Substitutions in a nanobody modeled against HPr

The target is HPr from Pseudomonadota, a small phosphocarrier protein of the bacterial phosphotransferase system. The site considered here spans two helices and their adjoining loops, and it mixes nonpolar side chains with lysines and acidic residues.

Target sequence: MNKHKASVLMRHEVGLHARPSVKLTKLAKAFESKIDLGLSPDGPWVDAKSIVKVMATKAPKDSTIYFRAEGKDAKAALDALVMLVDGDFQDGP

Starting nanobody sequence: QVQLQESGGGLVQPGGSLRLSCAASGFTSDTLAMSWVRQAPGEGREWVSTIIPDFGFTYYADSVKGRFTIARDNVKNTLYLLMDSLKSDDTAVYYCARKDIGNPDVTYWGQGTQVTVSS

A model of the two together, with the target as the first chain:
Amino acid sequence: MNKHKASVLMRHEVGLHARPSVKLTKLAKAFESKIDLGLSPDGPWVDAKSIVKVMATKAPKDSTIYFRAEGKDAKAALDALVMLVDGDFQDGP
Amino acid sequence: QVQLQESGGGLVQPGGSLRLSCAASGFTSDTLAMSWVRQAPGEGREWVSTIIPDFGFTYYADSVKGRFTIARDNVKNTLYLLMDSLKSDDTAVYYCARKDIGNPDVTYWGQGTQVTVSS
């Protein structure tokens, strides 16, 4: 019912190092939906709410990050995560 | 002890406006997210809107975009839902929901406020 997918280019110079991974997981935890992250359109997938698993992806600069989410707020969750990555992990205004 | 208390519901004609409030008290951890969720008679819960204070992000369900505005007063620790151009389909009990940074697996809920859109 509420399944969504999205992708975004990782432009952040150090990729998914500790700081970006903390911001990503903190944002993902704001949503009720199940959210997964991968480096390919078909996975493998890791829990986007787990700092350990997100850091372990070691997603580098210029890789494409794939998200999938399921739940009533899934579209909002993916929009937020894409915006975070596309905005180079900066806090909002 | 923590509490969320909604208010501002009532009976309004189609095309009318209402402002819902959700007062938060007793919370010792910072807010991760606050949301409005509604439930019409005989239906499941429908997510309406979310605000994420640390990032300044607001999100809306497609059914309410352009008509509803979520806002938060950090000083009063109060969440608002400004509802314009109300339709009969907006009739529901509206609940406030909150997630805290320190315990993000738990969602706190208010008791709800009734909104009825009827001629």

On the target, the helices contribute K23, K26, L27, K29, A30, K75, A76, A80 and L84, and the loops add F31, E32, K72, D73, D91, G92 and P93. Numbering runs sequentially along each chain and follows no antibody scheme. All the complexes are computed models, and the binding outcomes drawn from them are predictions, not measurements. Each design is made from and compared with the current lead, the best design so far. At first this is the starting nanobody, which has no reliable placement on HPr.

1. L32M+F57Y changes the nanobody's first two binding loops, CDR1 and CDR2. Neither original residue has contacts that can be assigned. The design ranks worse, and the starting sequence remains the current lead. With a more flexible side chain at 32 and an added hydroxyl at 57, the pose is still uncertain, so the loss cannot be traced to a contact or to either substitution.

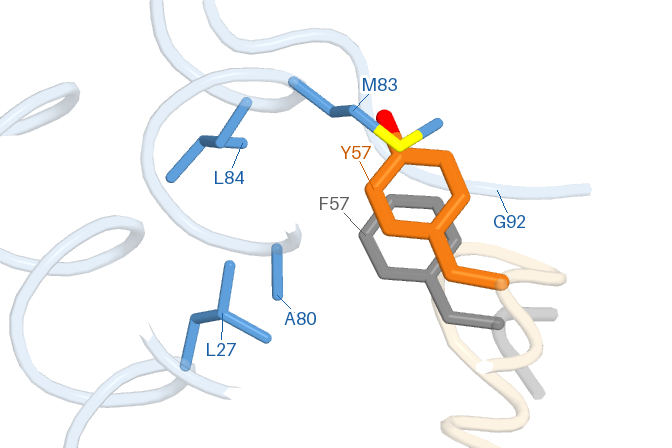
F57Y near target L27, A80, M83, L84 and G92, with the old side chain in gray, the new one in orange and target residues in blue. These views use one predicted model apiece and draw its polar contacts as dashes; only those that persist from model to model count as bonds in the text.

2. L32H replaces the same CDR1 leucine, its partners still unknown, with a polar aromatic ring. Predicted affinity falls, and leucine stays. The model again fails to settle on a binding mode. Position 32 may prefer an aliphatic side chain, though there are no contacts here to support that reading.

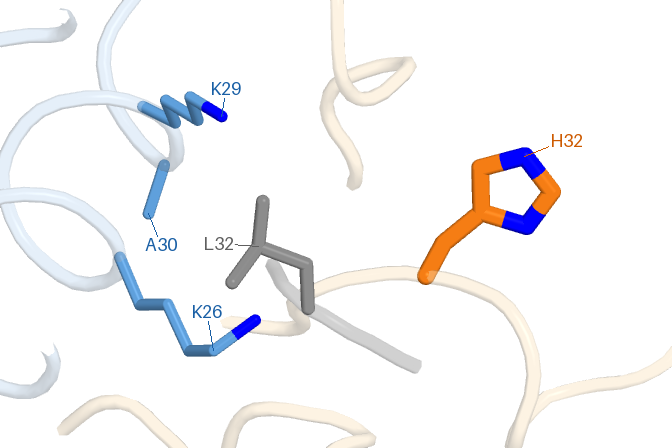
L32H beside target K26, K29 and A30.

3. A33S+F57A adds a hydroxyl in CDR1 and removes an aromatic ring from CDR2, at positions with no defined contacts so far. The pair is computed to be favorable and becomes the current lead. The nanobody now takes a confident pose, in which its S33 rests against target A30 and hydrogen-bonds to that residue's backbone. Binder A57 has no consistent partner. The hydrogen bond, the removal of bulk or both could be responsible.

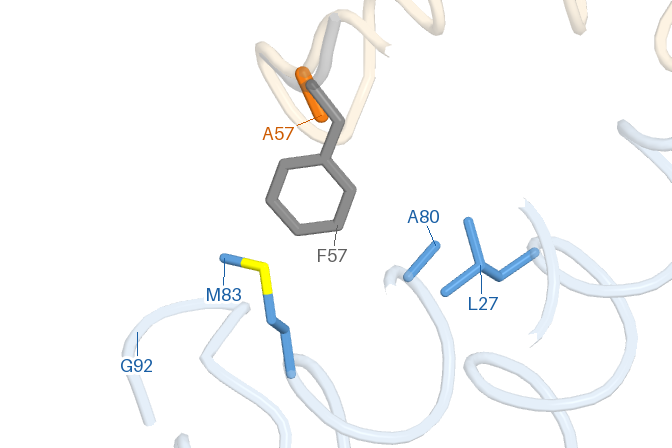
F57A with target L27, A80, M83 and G92.

4. A57S adds a hydroxyl to the new CDR2 alanine, which makes no lasting contact with HPr. Predicted affinity rises sharply, and the current lead now carries S33 and S57. The serine makes no lasting contact either, so the interface does not explain the gain. A small polar residue may be better solvated here, or may help hold the loop in shape.

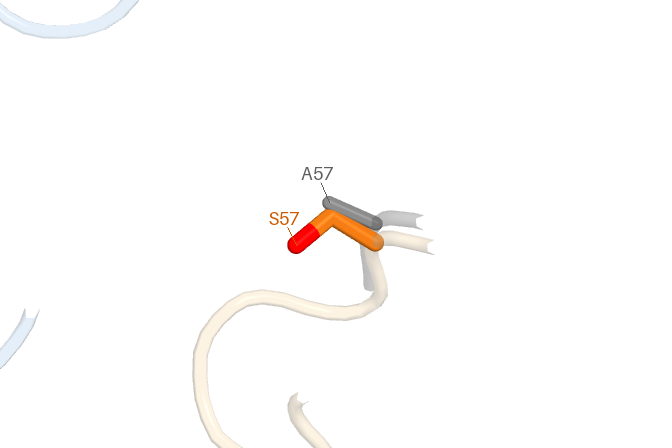
A57S, with no target residue close enough to be drawn.

5. S33T adds a methyl group to the CDR1 serine that lies against target A30 and bonds to its backbone. This design ranks far worse and is set aside. The nanobody can no longer be placed with confidence. Threonine retains a hydroxyl, so the likely trouble is its branched shape, which may not fit so close to the target's main chain.

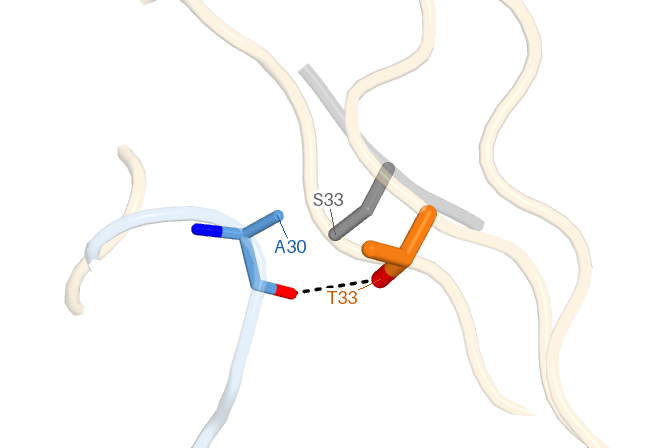
S33T next to target A30.

6. F55I puts a branched aliphatic residue in place of the CDR2 phenylalanine that packs against target K26 and L27. The substitution is computed to be strongly unfavorable, so F55 is kept. Isoleucine only grazes target L27. Hydrophobicity alone seems insufficient: the ring probably has the reach and breadth to cover both the leucine and the hydrocarbon stem of the lysine.

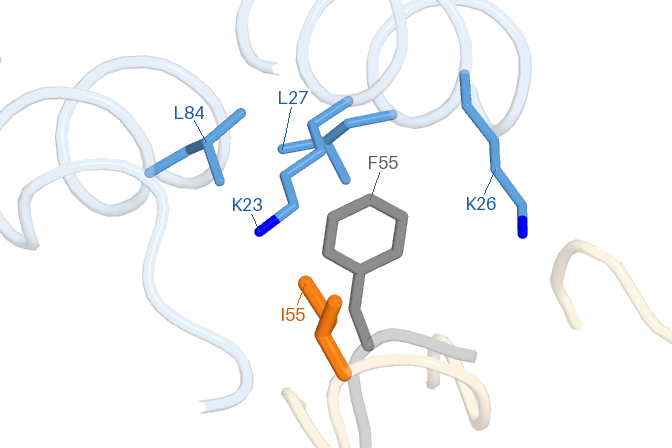
F55I among target K23, K26, L27 and L84.

7. F55M exchanges the same ring, with its contacts to target K26 and L27, for a long, flexible side chain. Predicted affinity falls, and the current lead stands. Methionine still packs against target L27 but not K26, and neighboring binder D54 also loses its packing on K26. The penalty is smaller than with isoleucine, plausibly because methionine reaches far enough to do part of the ring's job.

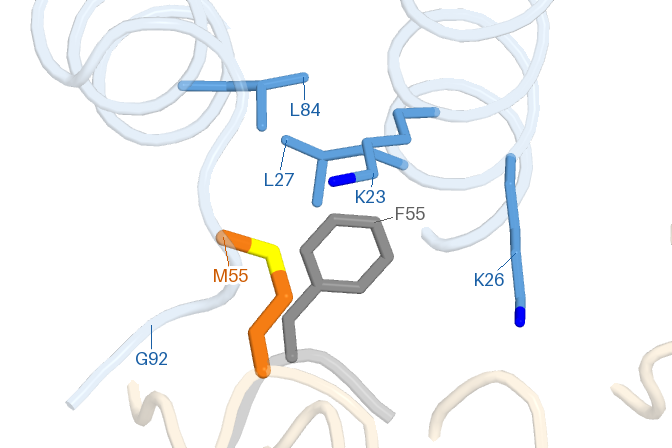
F55M with target K23, K26, L27, L84 and G92.

8. S57A+I101A trims a CDR2 serine with no regular partner and an isoleucine in the third binding loop, CDR3, that just brushes target K26. The result ranks far worse, and neither substitution is kept. Neither alanine holds a contact. Binder D54 and F55 stop packing against target K26, binder K99 shifts its packing from target E32 to A30 and F31, and binder R45 gains a backbone hydrogen bond with target K72. Because S57A undoes the large gain of design 4, it could account for the loss by itself, leaving the effect of I101A unclear.

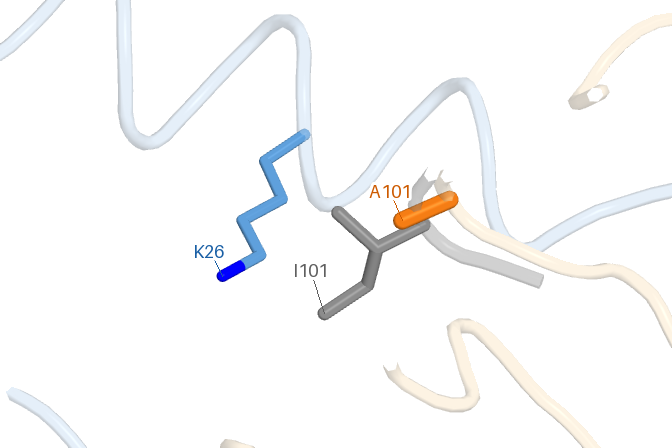
I101A near target K26.

9. L32F+D54G enlarges the CDR1 leucine that, in the current lead, sits against target K26, K29 and A30. It also removes the CDR2 aspartate side chain that packs and forms a salt bridge with target K26. Predicted affinity falls steeply, and both substitutions are dropped. No dependable pose remains. Crowding at 32, loss of the charge pair and extra flexibility from glycine are all plausible causes that this design cannot separate.

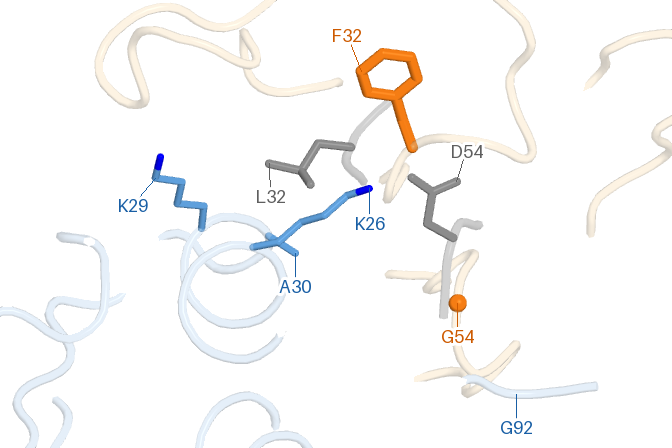
L32F+D54G with target K26, K29, A30 and G92.

10. I52A shortens the CDR2 isoleucine that lies against target A30 and F31. It is computed to be highly unfavorable, and isoleucine stays. The variant's position on HPr becomes uncertain. Alanine's methyl group probably cannot reach across this nonpolar patch, which suggests that the larger side chain helps anchor the nanobody.

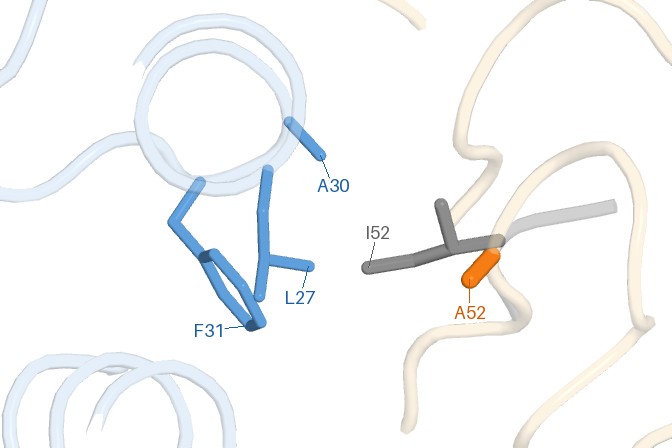
I52A, with the variant laid onto the current lead's pose, beside target L27, A30 and F31.

11. L32Y+S33L enlarges adjacent CDR1 residues: the leucine that contacts target K26, K29 and A30, and the serine bonded to the backbone of A30. The design ranks far worse, leaving the current lead in place. It has no well-defined pose. Leucine at 33 cannot make the side-chain hydrogen bond, and either new residue may be too bulky for the helix surface, but their separate effects are unknown.

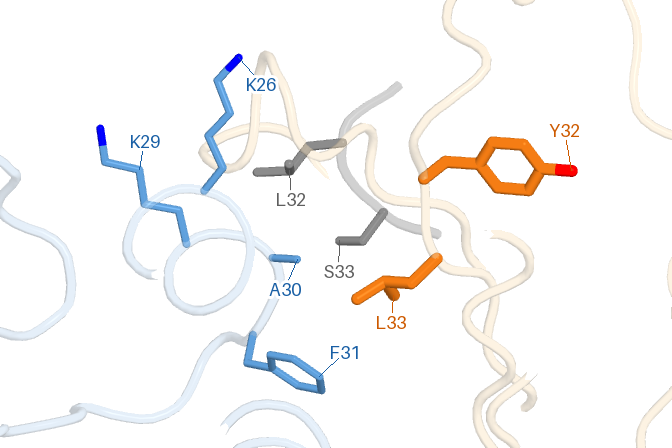
L32Y+S33L beside target K26, K29, A30 and F31.

12. S33G+I52V shrinks the CDR1 serine that bonds to target A30 and the CDR2 isoleucine that covers target A30 and F31. Predicted affinity falls by a wide margin, so S33 and I52 are retained. Once more the model gives no trustworthy placement. Both substitutions take atoms away from the same patch and may loosen the fit around target A30, though neither can be singled out.

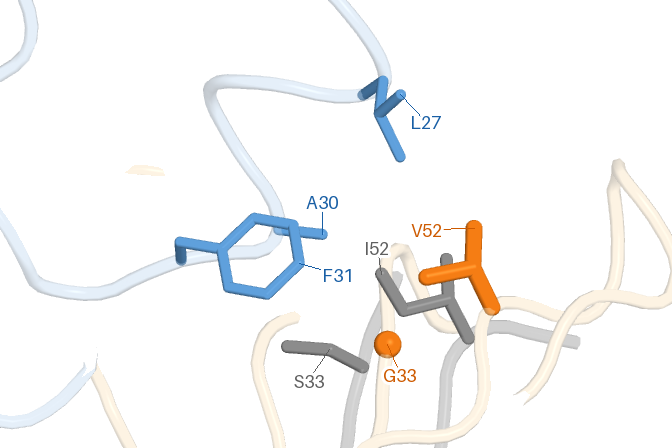
S33G+I52V near target L27, A30 and F31.

13. T31V swaps a hydroxyl for a methyl on a CDR1 threonine that has no persistent contact with HPr. This design ranks far better, and V31 joins S33 and S57 in the current lead. Valine has no persistent contact either, but CDR2 gains some: binder D54 now meets target P93, and binder F55 meets target G92 and P93. The benefit is probably indirect, perhaps a change in loop packing that brings CDR2 against the target's C-terminal tail.

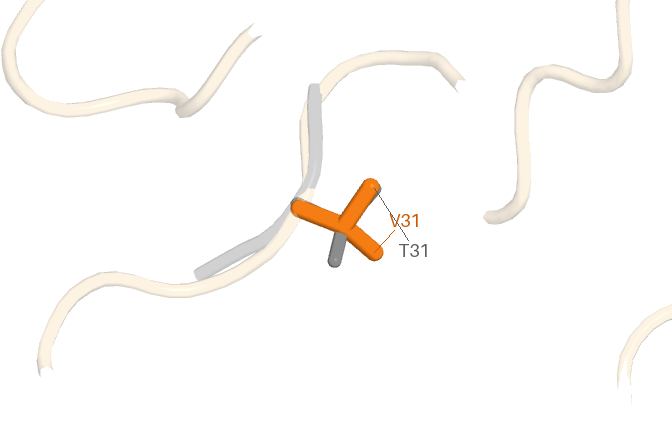
T31V, with no target residue near enough to be shown.

14. K99R alters the CDR3 lysine that lies against target E32 and forms a salt bridge with it. The substitution is computed to be unfavorable and is not carried forward. Arginine instead hydrogen-bonds to the backbone of target K29, contacts target F31 and comes close to the like charge of target K49. Binder T107 also loses its packing against target E32. The new contacts apparently do not repay the lost salt bridge and possible repulsion, even though the side chain's charge is conserved.

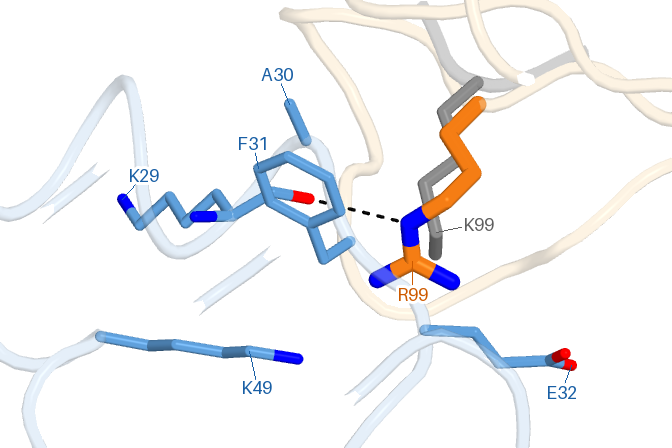
K99R among target K29, A30, F31, E32 and K49.

15. G56R puts a long, positively charged side chain on a CDR2 glycine with no stable target contact. Predicted affinity is essentially unchanged, and the current lead keeps its glycine. The arginine only skims target G92 and P93, while binder D54 loses its packing against P93. These small changes may cancel, or the arginine may simply stay mostly in solvent.

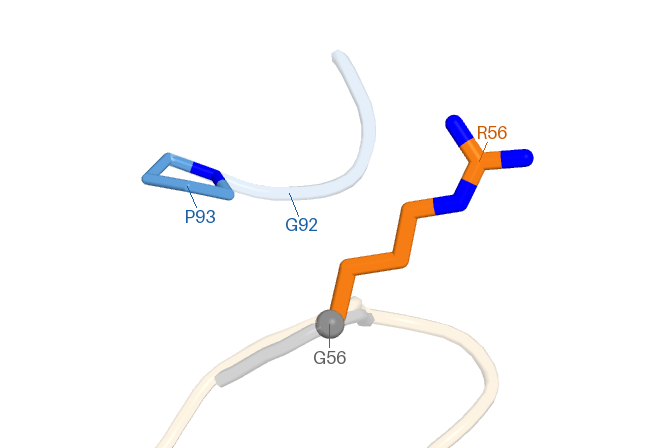
G56R near target G92 and P93.

16. P104A replaces the CDR3 proline that rests against target K29. The design ranks about the same, so the current lead is retained. Alanine preserves the contact with target K29, although binder T107 no longer packs against target E32. A small nonpolar side chain seems sufficient here, with no evident need for proline's rigid ring.

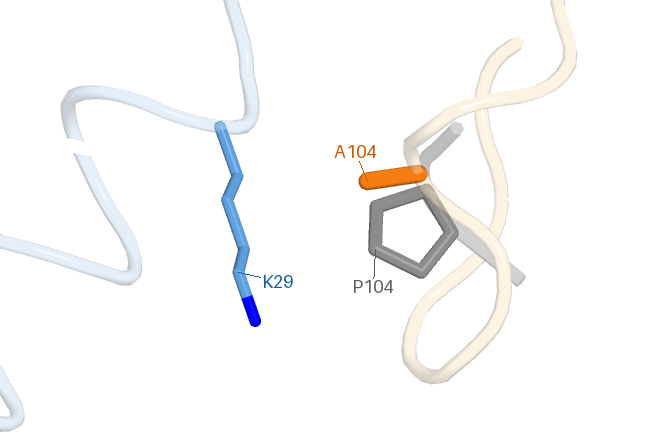
P104A beside target K29.

The best overall is design 13, which differs from the start by T31V+A33S+F57S. It ranks far better than the starting nanobody, and its interface is predicted with confidence.

Final nanobody sequence: QVQLQESGGGLVQPGGSLRLSCAASGFTSDVLSMSWVRQAPGEGREWVSTIIPDFGSTYYADSVKGRFTIARDNVKNTLYLLMDSLKSDDTAVYYCARKDIGNPDVTYWGQGTQVTVSS

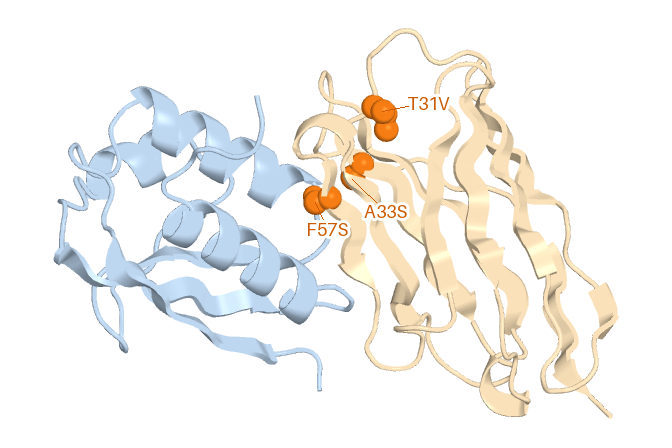
The whole final complex, with HPr in pale blue, the nanobody in pale orange and the side chains that differ from the start as orange spheres.

The predictions favor a binder that fits closely over the target's surface from K26 to F31. That means serine at binder position 33 to bond with the backbone of target A30, isoleucine at binder 52 to cover target A30 and F31, and phenylalanine at binder 55 to span target K26, L27 and the tail from D91 to P93. Leucine is the best-supported choice at binder 32, although most alternatives come paired with another substitution.

Charge pairs flank this center, binder D54 with target K26 and binder K99 with target E32, and lysine is preferred to arginine at 99. Binder T107 also hydrogen-bonds to target E32, binder Y59 covers target F31, A76 and A80, and W47 in the nanobody framework lies against target K72, D73 and A76. These last positions are untested, as is binder K65, which sits near the like charge of target K75.

Away from direct contact, the models strongly favor valine over threonine at binder 31 and serine over alanine at binder 57, while G56R and P104A make little difference. They argue against branching at binder 33, truncation to alanine at 52 and loss of the ring at 55, and, less certainly, against added bulk at 32 and 33 or removal of the aspartate at 54.